User: How does a small helical binder grip a stretch of β-sheet where small greasy side chains mingle with hydroxyls and charges? My target is an SRPBCC family protein from Paracoccaceae, and the binder has 72 residues.

Target sequence: MKMHFTQPVDAPPAQVFTRLDNIEGLVAELADDRMSLTPLEPGQWAVVLHLKDHARNGTLHLAAREVGTPYCLTGHVDGLELTAVVSVLSDDDAGPSAMDVSLALAAHTLRSRVMLAGLTVTQGHLHTRLASRLAAFAKRIEERGD

Starting binder: MSIAFELFRDRLERAARLAKSNPRSRSRALRYIERQVAAFRAGRFGPFSPEEQRRLRPLAERYAALLEARRR

Structure prediction before any mutation:
């Protein structure tokens, strides 16, 4: 299952890069009543995901990034793999910018295939939810001004 | 090939299409491509395996030619 988002950010690309490069603080801010994140190492978190009556354990990993390459996030929960590639777009160094997010979900076990099938049936709701979180993150970038 | 490789390749291909055909997105697409070609030339495709980097090399070279054509 693949999804794509383009989120405008009313800020210079340097400001967006600065926030994304300090993503460990941001990852902690993404936690909510369904998902908790606990730092393990730089660029790695333990994830607890609450789906209905079940807690599911996993990990989230941010690949080491070199200047000029996109941000690569991978997550694993119960044989379900999440992959996200985040790029920063702009016409120039003054902005405005956009975050371009490509996201894929893959299932590696029978149980995760059932989970993925359920997510696929509700993909429209999932897309709207993720778009809202991305928009909220964009607003935080605009407000910080680092 | 990793999923990250596939998503990145697809993103590059989209940028190339926009650079060729969409005037409103052309500047962003070309700037994105320019950043990726610069990273390739500096040897900074480090998140990808050597095999994945070999697959990206012909794409980066094609996109570098696109940038040169646009400057003429």
């Amino acid at each position: 299952m693949k999804m794509h988002f383009t989120q405008p950010v009313d800020a210079p690309p340097a400001q967006v890069f600065t926030r994304l490069d300090n993503i460990e603080g941001l990852v902690a801010e993404l936690a909510d009543d369904r998902m908790s994140l606990t730092p393990l190492e730089p660029g790695q978190w333990a994830v607890v995901l609450h789906l209905k009556d079940h807690a599911r354990n996993g990990t989230l990993h941010l690949a080491a990034r070199e200047v000029g390459t996109p941000y690569c996030l991978t997550g694993h929960v119960d044989g379900l793999e999440l992959t996200a590639v985040v790029s920063v777009l702009s016409d120039d160094d003054a902005g405005p910018s956009a975050m371009d997010v490509s996201l894929a979900l893959a299932a590696h076990t029978l149980r995760s295939r059932v989970m993925l099938a359920g997510l696929t049936v509700t993909q429209g709701h999932l897309h709207t939810r993720l778009a809202s979180r991305l928009a909220a993150f964009a607003k935080r970038i605009e407000e910080r001004g680092d | 090939m990793s999923i990250a490789f596939e998503l990145f390749r697809d993103r590059l291909e989209r940028a190339a299409r926009l650079a060729k055909s969409n005037p409103r997105s052309r500047s962003r697409a070309l700037r994105y491509i320019e950043r990726q070609v610069a990273a390739f030339r500096a040897g900074r495709f480090g998140p990808f395996s050597p095999e994945e980097q070999r697959r990206l090399r012909p794409l980066a070279e094609r996109y570098a030619a696109l940038l040169e054509a646009r400057r003429r």

Reply: It has to cover the nonpolar patches while offering partners to any polar groups it takes away from water. All structures and outcomes here are computed predictions, unconfirmed by experiment.

User: The first trial is R28M. Arg28, on binder helix 2, rests against target Leu89 and Ser90, forms a salt bridge with Asp91 and hydrogen-bonds to the Pro96 backbone. Is the variant predicted to be a poorer binder than the start?

Reply: Yes, a poorer one in the prediction, so the start remains the working design. The variant cannot be placed reliably on the target. Methionine offers a long chain but no charge, which suggests that arginine's polar tip matters.

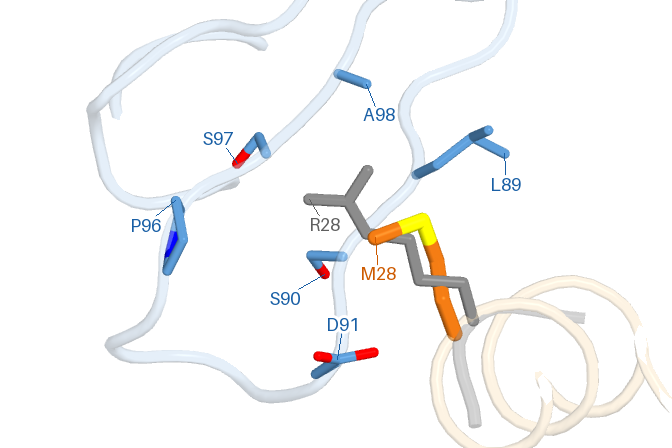
R28M near target Leu89, Ser90 and Asp91, with the old side chain gray, the new one orange and target residues blue. Each close-up shows one of several predicted models, with close polar atoms joined by dashes; the text follows the consensus of the predictions, so the two can differ.

User: Asp10, on binder helix 1, pairs with target Lys2. Is D10Y a predicted gain in affinity?

Reply: No, predicted affinity falls sharply, and no dependable binding arrangement emerges. Losing the salt bridge, adding a bulky ring, or both could be responsible.

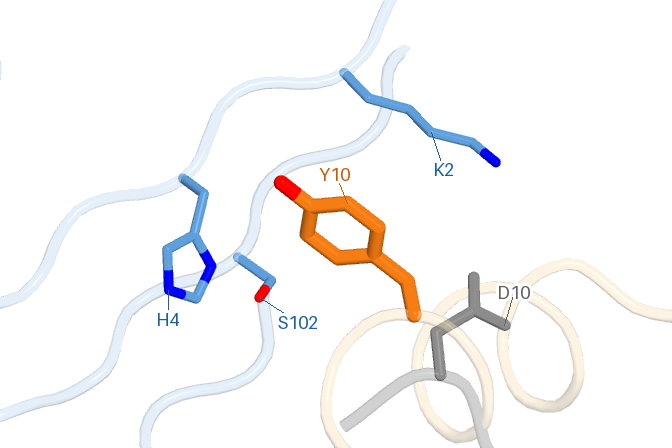
D10Y beside target Lys2, His4 and Ser102.

User: What would you expect from R28K, which replaces the arginine paired with target Asp91?

Reply: Expect weaker binding, with the binder's placement again uncertain. Lysine keeps the positive charge, so charge alone seems insufficient. Arginine's longer reach and flat guanidinium group, which can donate several hydrogen bonds, may fit this spot better.

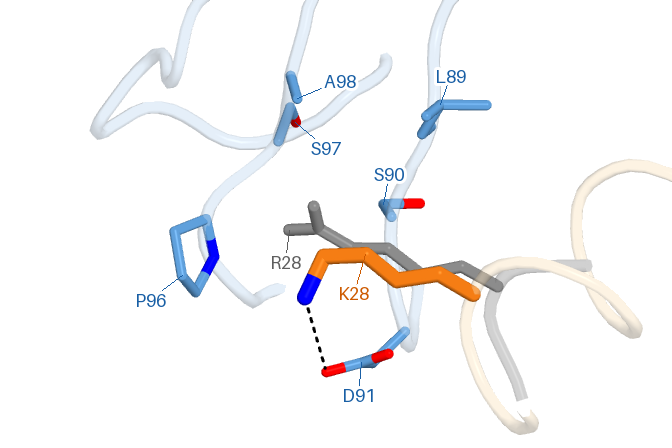
R28K with target Leu89, Asp91 and Pro96.

User: Ser27, on binder helix 2, only grazes target Asp91. Would S27R be predicted to bind more weakly or more strongly?

Reply: More strongly, the prediction says, and S27R joins the working design. Arg27 hydrogen-bonds to the backbone of target Asp91, while binder Pro47 gains contact with target Cys72. A long, positive side chain probably suits this acidic loop, which serine scarcely reaches.

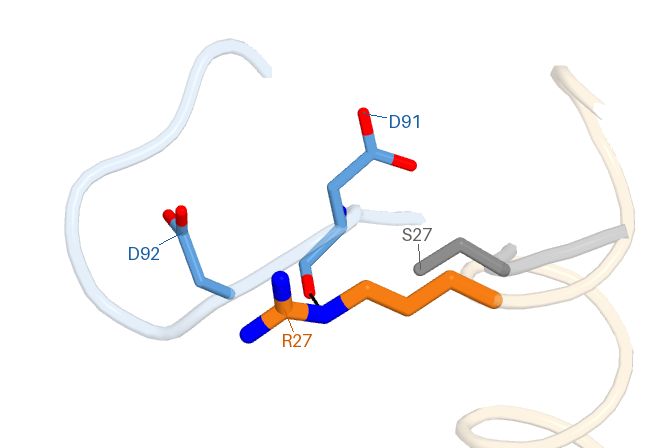
S27R next to target Asp91 and Asp92.

User: R28M comes up again, now alongside binder Arg27. Arg28 still lies on target Leu89 and Ser90 and pairs with Asp91. Would dropping this mutation mean missing a better predicted binder?

Reply: No, drop it, as predicted binding declines. Met28 lies against those same target residues and makes a backbone hydrogen bond to Asp91, but has no salt bridge. Hydrogen bonds from binder Arg27 to target Asp91 and from binder Arg31 to target Ser90 also vanish. The neighbouring arginine apparently cannot stand in for Arg28.

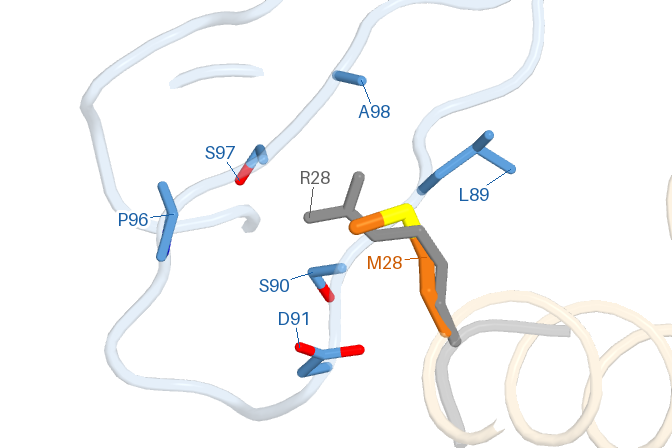
R28M among target Leu89, Ser90 and Asp91.

User: F8E+R28N changes both that arginine and Phe8, on binder helix 1, which sits against target Pro70. Is this modelled as a poorer binder than the working design?

Reply: Yes, far poorer as modelled, with no trustworthy complex to inspect. Glutamate puts charge at a nonpolar contact, and asparagine lacks arginine's reach and charge. Either could hurt, and this trial cannot separate them.

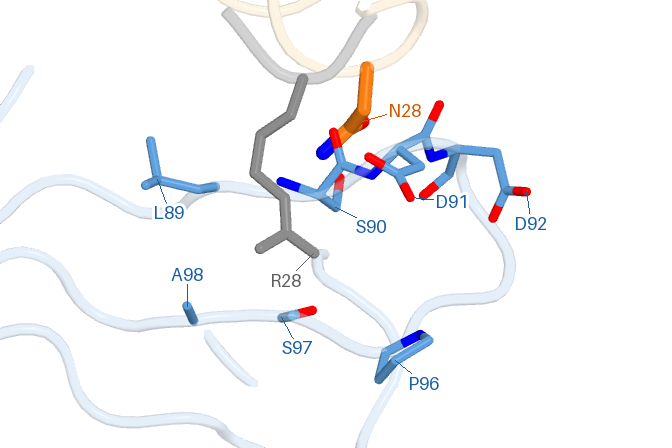
R28N, with the variant overlaid on the earlier design's pose, near target Leu89, Ser90 and Asp91.

User: Ala39, on binder helix 2, just brushes target Thr69. Does A39H raise predicted affinity?

Reply: No, predicted affinity is about unchanged, so alanine stays. His39 covers target Gly68 and Thr69, and binder Pro47 picks up target Arg65. The added contact may only repay the cost of taking a polar ring out of water.

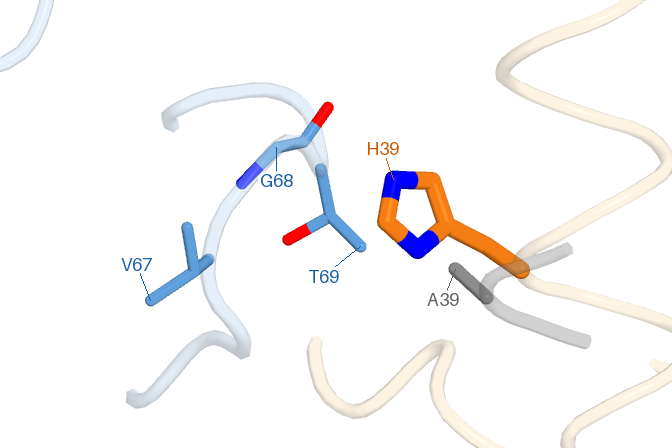
A39H beside target Val67, Gly68 and Thr69.

User: Gln36, on the same binder helix, hydrogen-bonds to the backbone of target Gly68. What should I expect from Q36E?

Reply: Expect much weaker binding. The prediction settles on no clear placement. Glutamine's amide can donate a hydrogen bond to a backbone carbonyl and glutamate cannot, which may explain the loss despite their similar shapes.

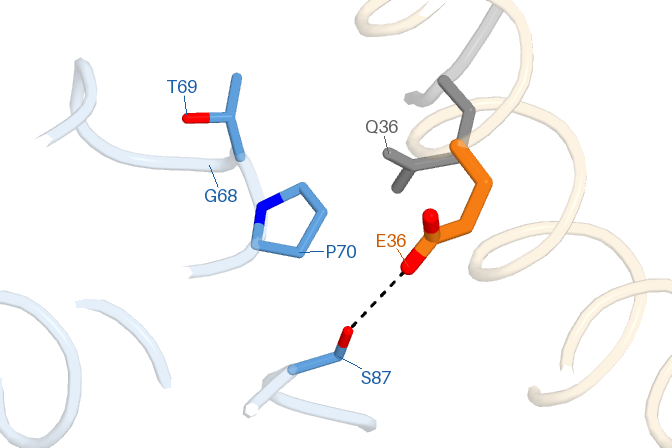
Q36E with target Gly68, Thr69 and Pro70.

User: On binder helix 1, Ala4 hardly reaches target Thr83 and Val85, while Phe8 meets target Pro70. Would A4L+F8K come out weaker or stronger?

Reply: Far weaker in the prediction, and its contacts are too uncertain to read. Leucine might crowd the sheet, or lysine might be a poor replacement for the ring on proline. Neither mutation is tested alone.

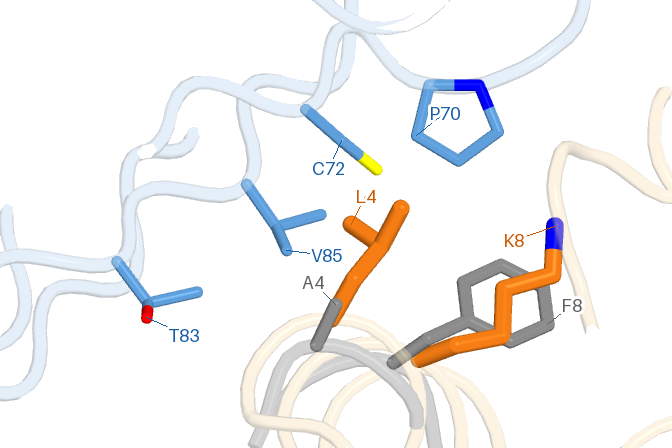
A4L+F8K, overlaid on the earlier design's pose, near target Pro70, Cys72, Thr83 and Val85.

User: Ile3, early in binder helix 1, leans on target Thr83. Would skipping I3V mean missing a predicted improvement?

Reply: No, it is predicted to bind about the same, and Ile3 stays. Valine still reaches target Thr83, so isoleucine's extra carbon seems to add little.

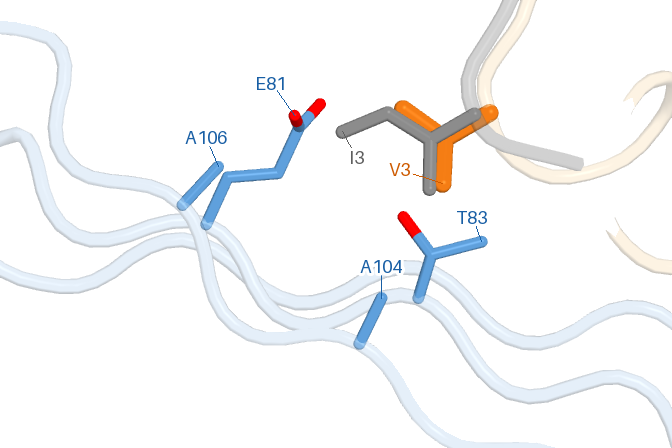
I3V near target Thr83 and Ala104.

User: I3E+R35Q replaces that isoleucine along with Arg35, on binder helix 2, which touches target Phe17. Is this predicted to be a poorer binder?

Reply: No, it is computed to be roughly equivalent and is not carried forward. Glu3 contacts target Thr83 and Ala104, Gln35 has no consistent partner, and binder Pro47 gains target Arg65. Both positions look tolerant, although opposing effects could be cancelling.

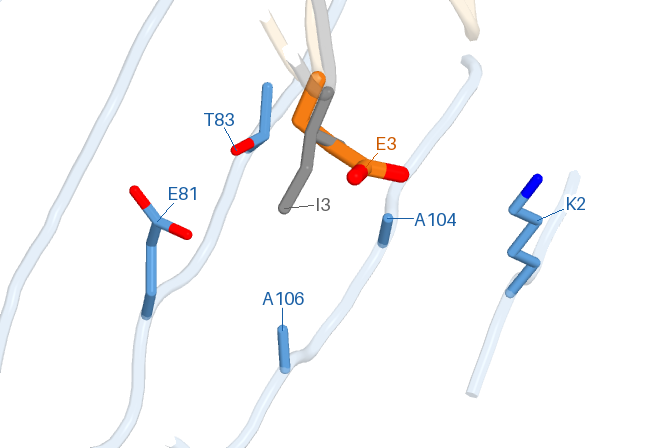
I3E with target Lys2, Thr83 and Ala104.

User: Pro47, in the binder loop after helix 2, rests on target Cys72. Is P47Q a predicted gain in affinity?

Reply: Yes, predicted affinity improves greatly, and P47Q enters the working design. Gln47 hydrogen-bonds to target Thr69 and the Pro70 backbone. Elsewhere, binder Arg31 bonds to the backbone of target Ser90, and binder Arg35 pairs with target Asp93. The amide probably satisfies polar groups that proline's ring cannot, and removing proline may also let the loop adjust.

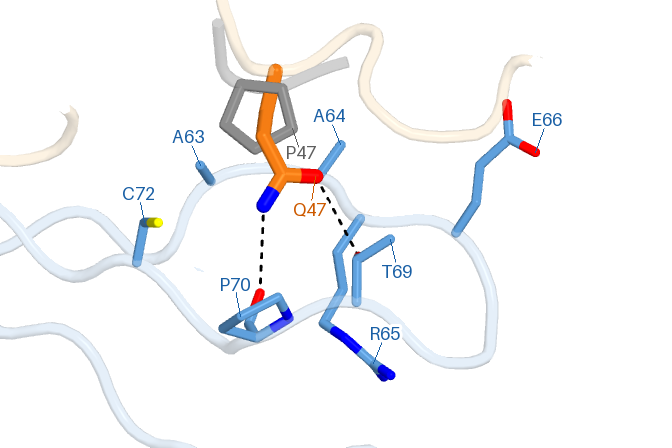
P47Q among target Thr69, Pro70 and Cys72.

User: Binder Arg28 now lies on target Leu89 and Ser90 and holds Asp91 through a salt bridge and a backbone hydrogen bond. What would you expect from R28F?

Reply: Expect far weaker binding. Phe28 keeps the packing and backbone bond but loses the salt bridge. Binder Leu7, Arg14 and Arg31 lose interactions with target Leu103, Ser102 and Ser90, respectively. New contacts from binder Ala4 and Phe48 to target Cys72, and from binder Arg35 to target Ser90, do not compensate. Bulk seems no substitute for the guanidinium group.

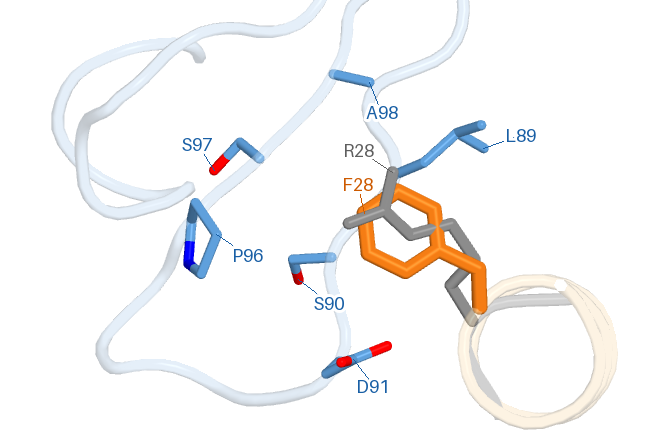
R28F beside target Leu89, Ser90 and Asp91.

User: Phe45, in the binder loop, covers target Thr69 and Pro70. Would F45L be modelled as weaker or stronger?

Reply: Weaker, as modelled. Leu45 merely skims target Glu66, and binder Arg35 trades its salt bridge with target Asp93 for contacts with Phe17 and the Val88 backbone. The smaller leucine probably cannot cover the target loop as the flat ring does.

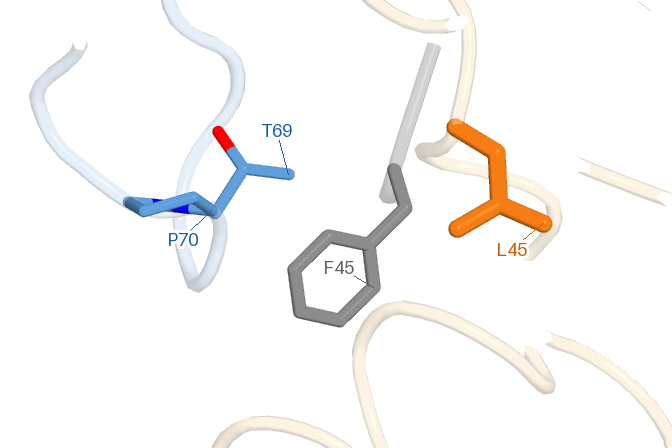
F45L next to target Thr69 and Pro70.

User: F8W enlarges the binder ring that sits on target Pro70. Would leaving it out cost me a better predicted binder?

Reply: No, predicted binding is about the same, so Phe8 stays. Trp8 still sits on target Pro70. Binder Gln36 and Ala39 gain contacts with target Gly68, while binder Arg31 and Tyr32 lose hydrogen bonds to target Ser90 and Ser87. Either aromatic ring appears adequate.

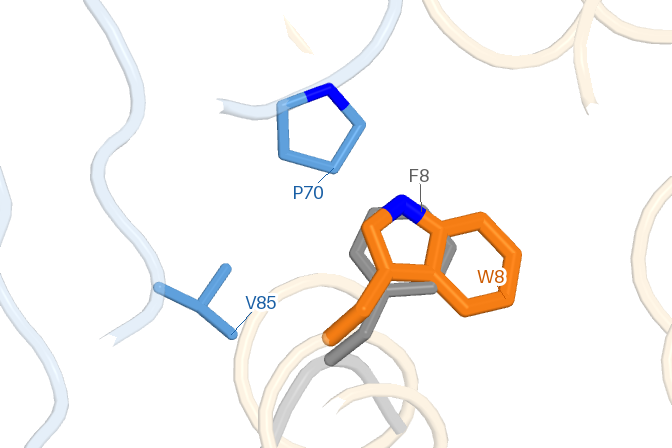
F8W with target Pro70 and Val85.

User: Arg11, on binder helix 1, lies against target Leu89 and forms a salt bridge with Asp100, while binder Ala39 lightly touches target Thr69. Is R11Q+A39H predicted to be a poorer binder than the working design?

Reply: No, it is predicted to be a better one, and both mutations are kept. Gln11 hydrogen-bonds to target Ser87 and Ser102 and to the backbones of Val85 and Asp100. His39 covers target Gly68 and Thr69 and bonds to the Gly68 backbone. Binder Ala4 and Phe48 reach target Cys72, and binder Arg27 pairs with target Asp92, though some contacts with Ser90 and Asp91 go.

A39H alone made little difference earlier, which hints that glutamine's hydrogen bonds drive the gain. The working design has changed since then, however, so the credit remains uncertain.

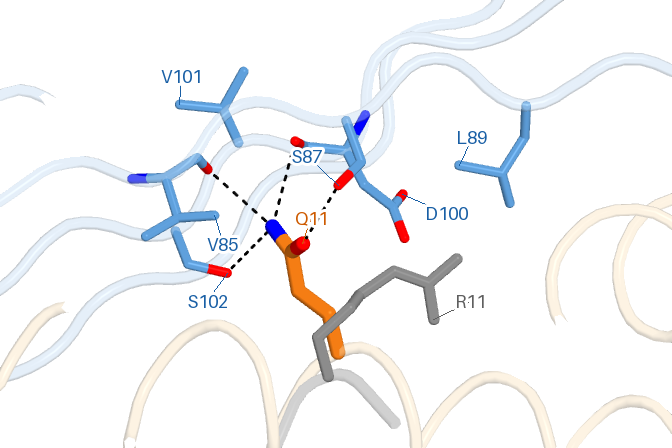
R11Q among target Val85, Ser87, Asp100 and Ser102.

User: Which design comes out best overall?

Reply: The one carrying R11Q+S27R+A39H+P47Q. It is predicted to bind far better than the start, with a confidently modelled interface.

Final binder: MSIAFELFRDQLERAARLAKSNPRSRRRALRYIERQVAHFRAGRFGQFSPEEQRRLRPLAERYAALLEARRR

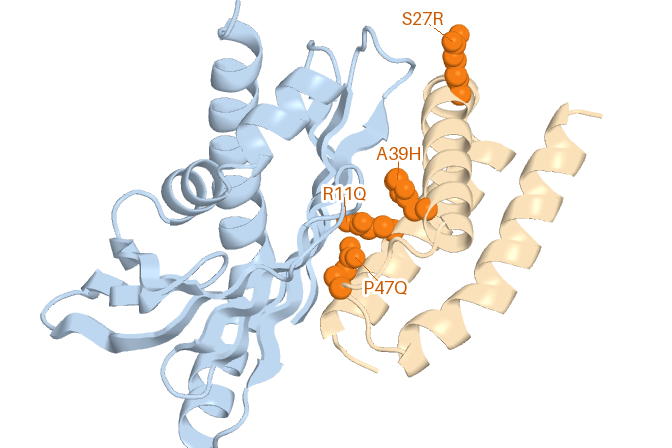
The whole final complex, with the target pale blue, the binder pale orange and side chains that differ from the start as orange spheres.

User: So what does this target want from a binder?

Reply: The predictions favor nonpolar packing surrounded by well-matched polar groups. On binder helix 1, Leu7, never varied here, lies across the sheet around target Val85 and Ala104. Beside it, the favored pattern is an aromatic ring at position 8 for target Pro70 and Asp10 for target Lys2. Binder Gln11, reaching the sheet's serines and backbone, is favored in combination with His39.

On binder helix 2, the predictions favor arginine at both 27 and 28, near the target's acidic loop. Arg28 outperforms every replacement tried, although the final model shows it packing without its earlier salt bridge, so that bond may not be the whole explanation. In the binder loop, they favor the ring of Phe45 and the amide of Gln47 against the target loop around Thr69. Binder position 3, and perhaps 35, leaves more freedom.

They argue against replacing binder Arg28 even with lysine, putting tyrosine at 10, turning Gln36 into an acid or shrinking Phe45 to leucine. Charge at binder position 8 is also suspect, though it appears only alongside other mutations.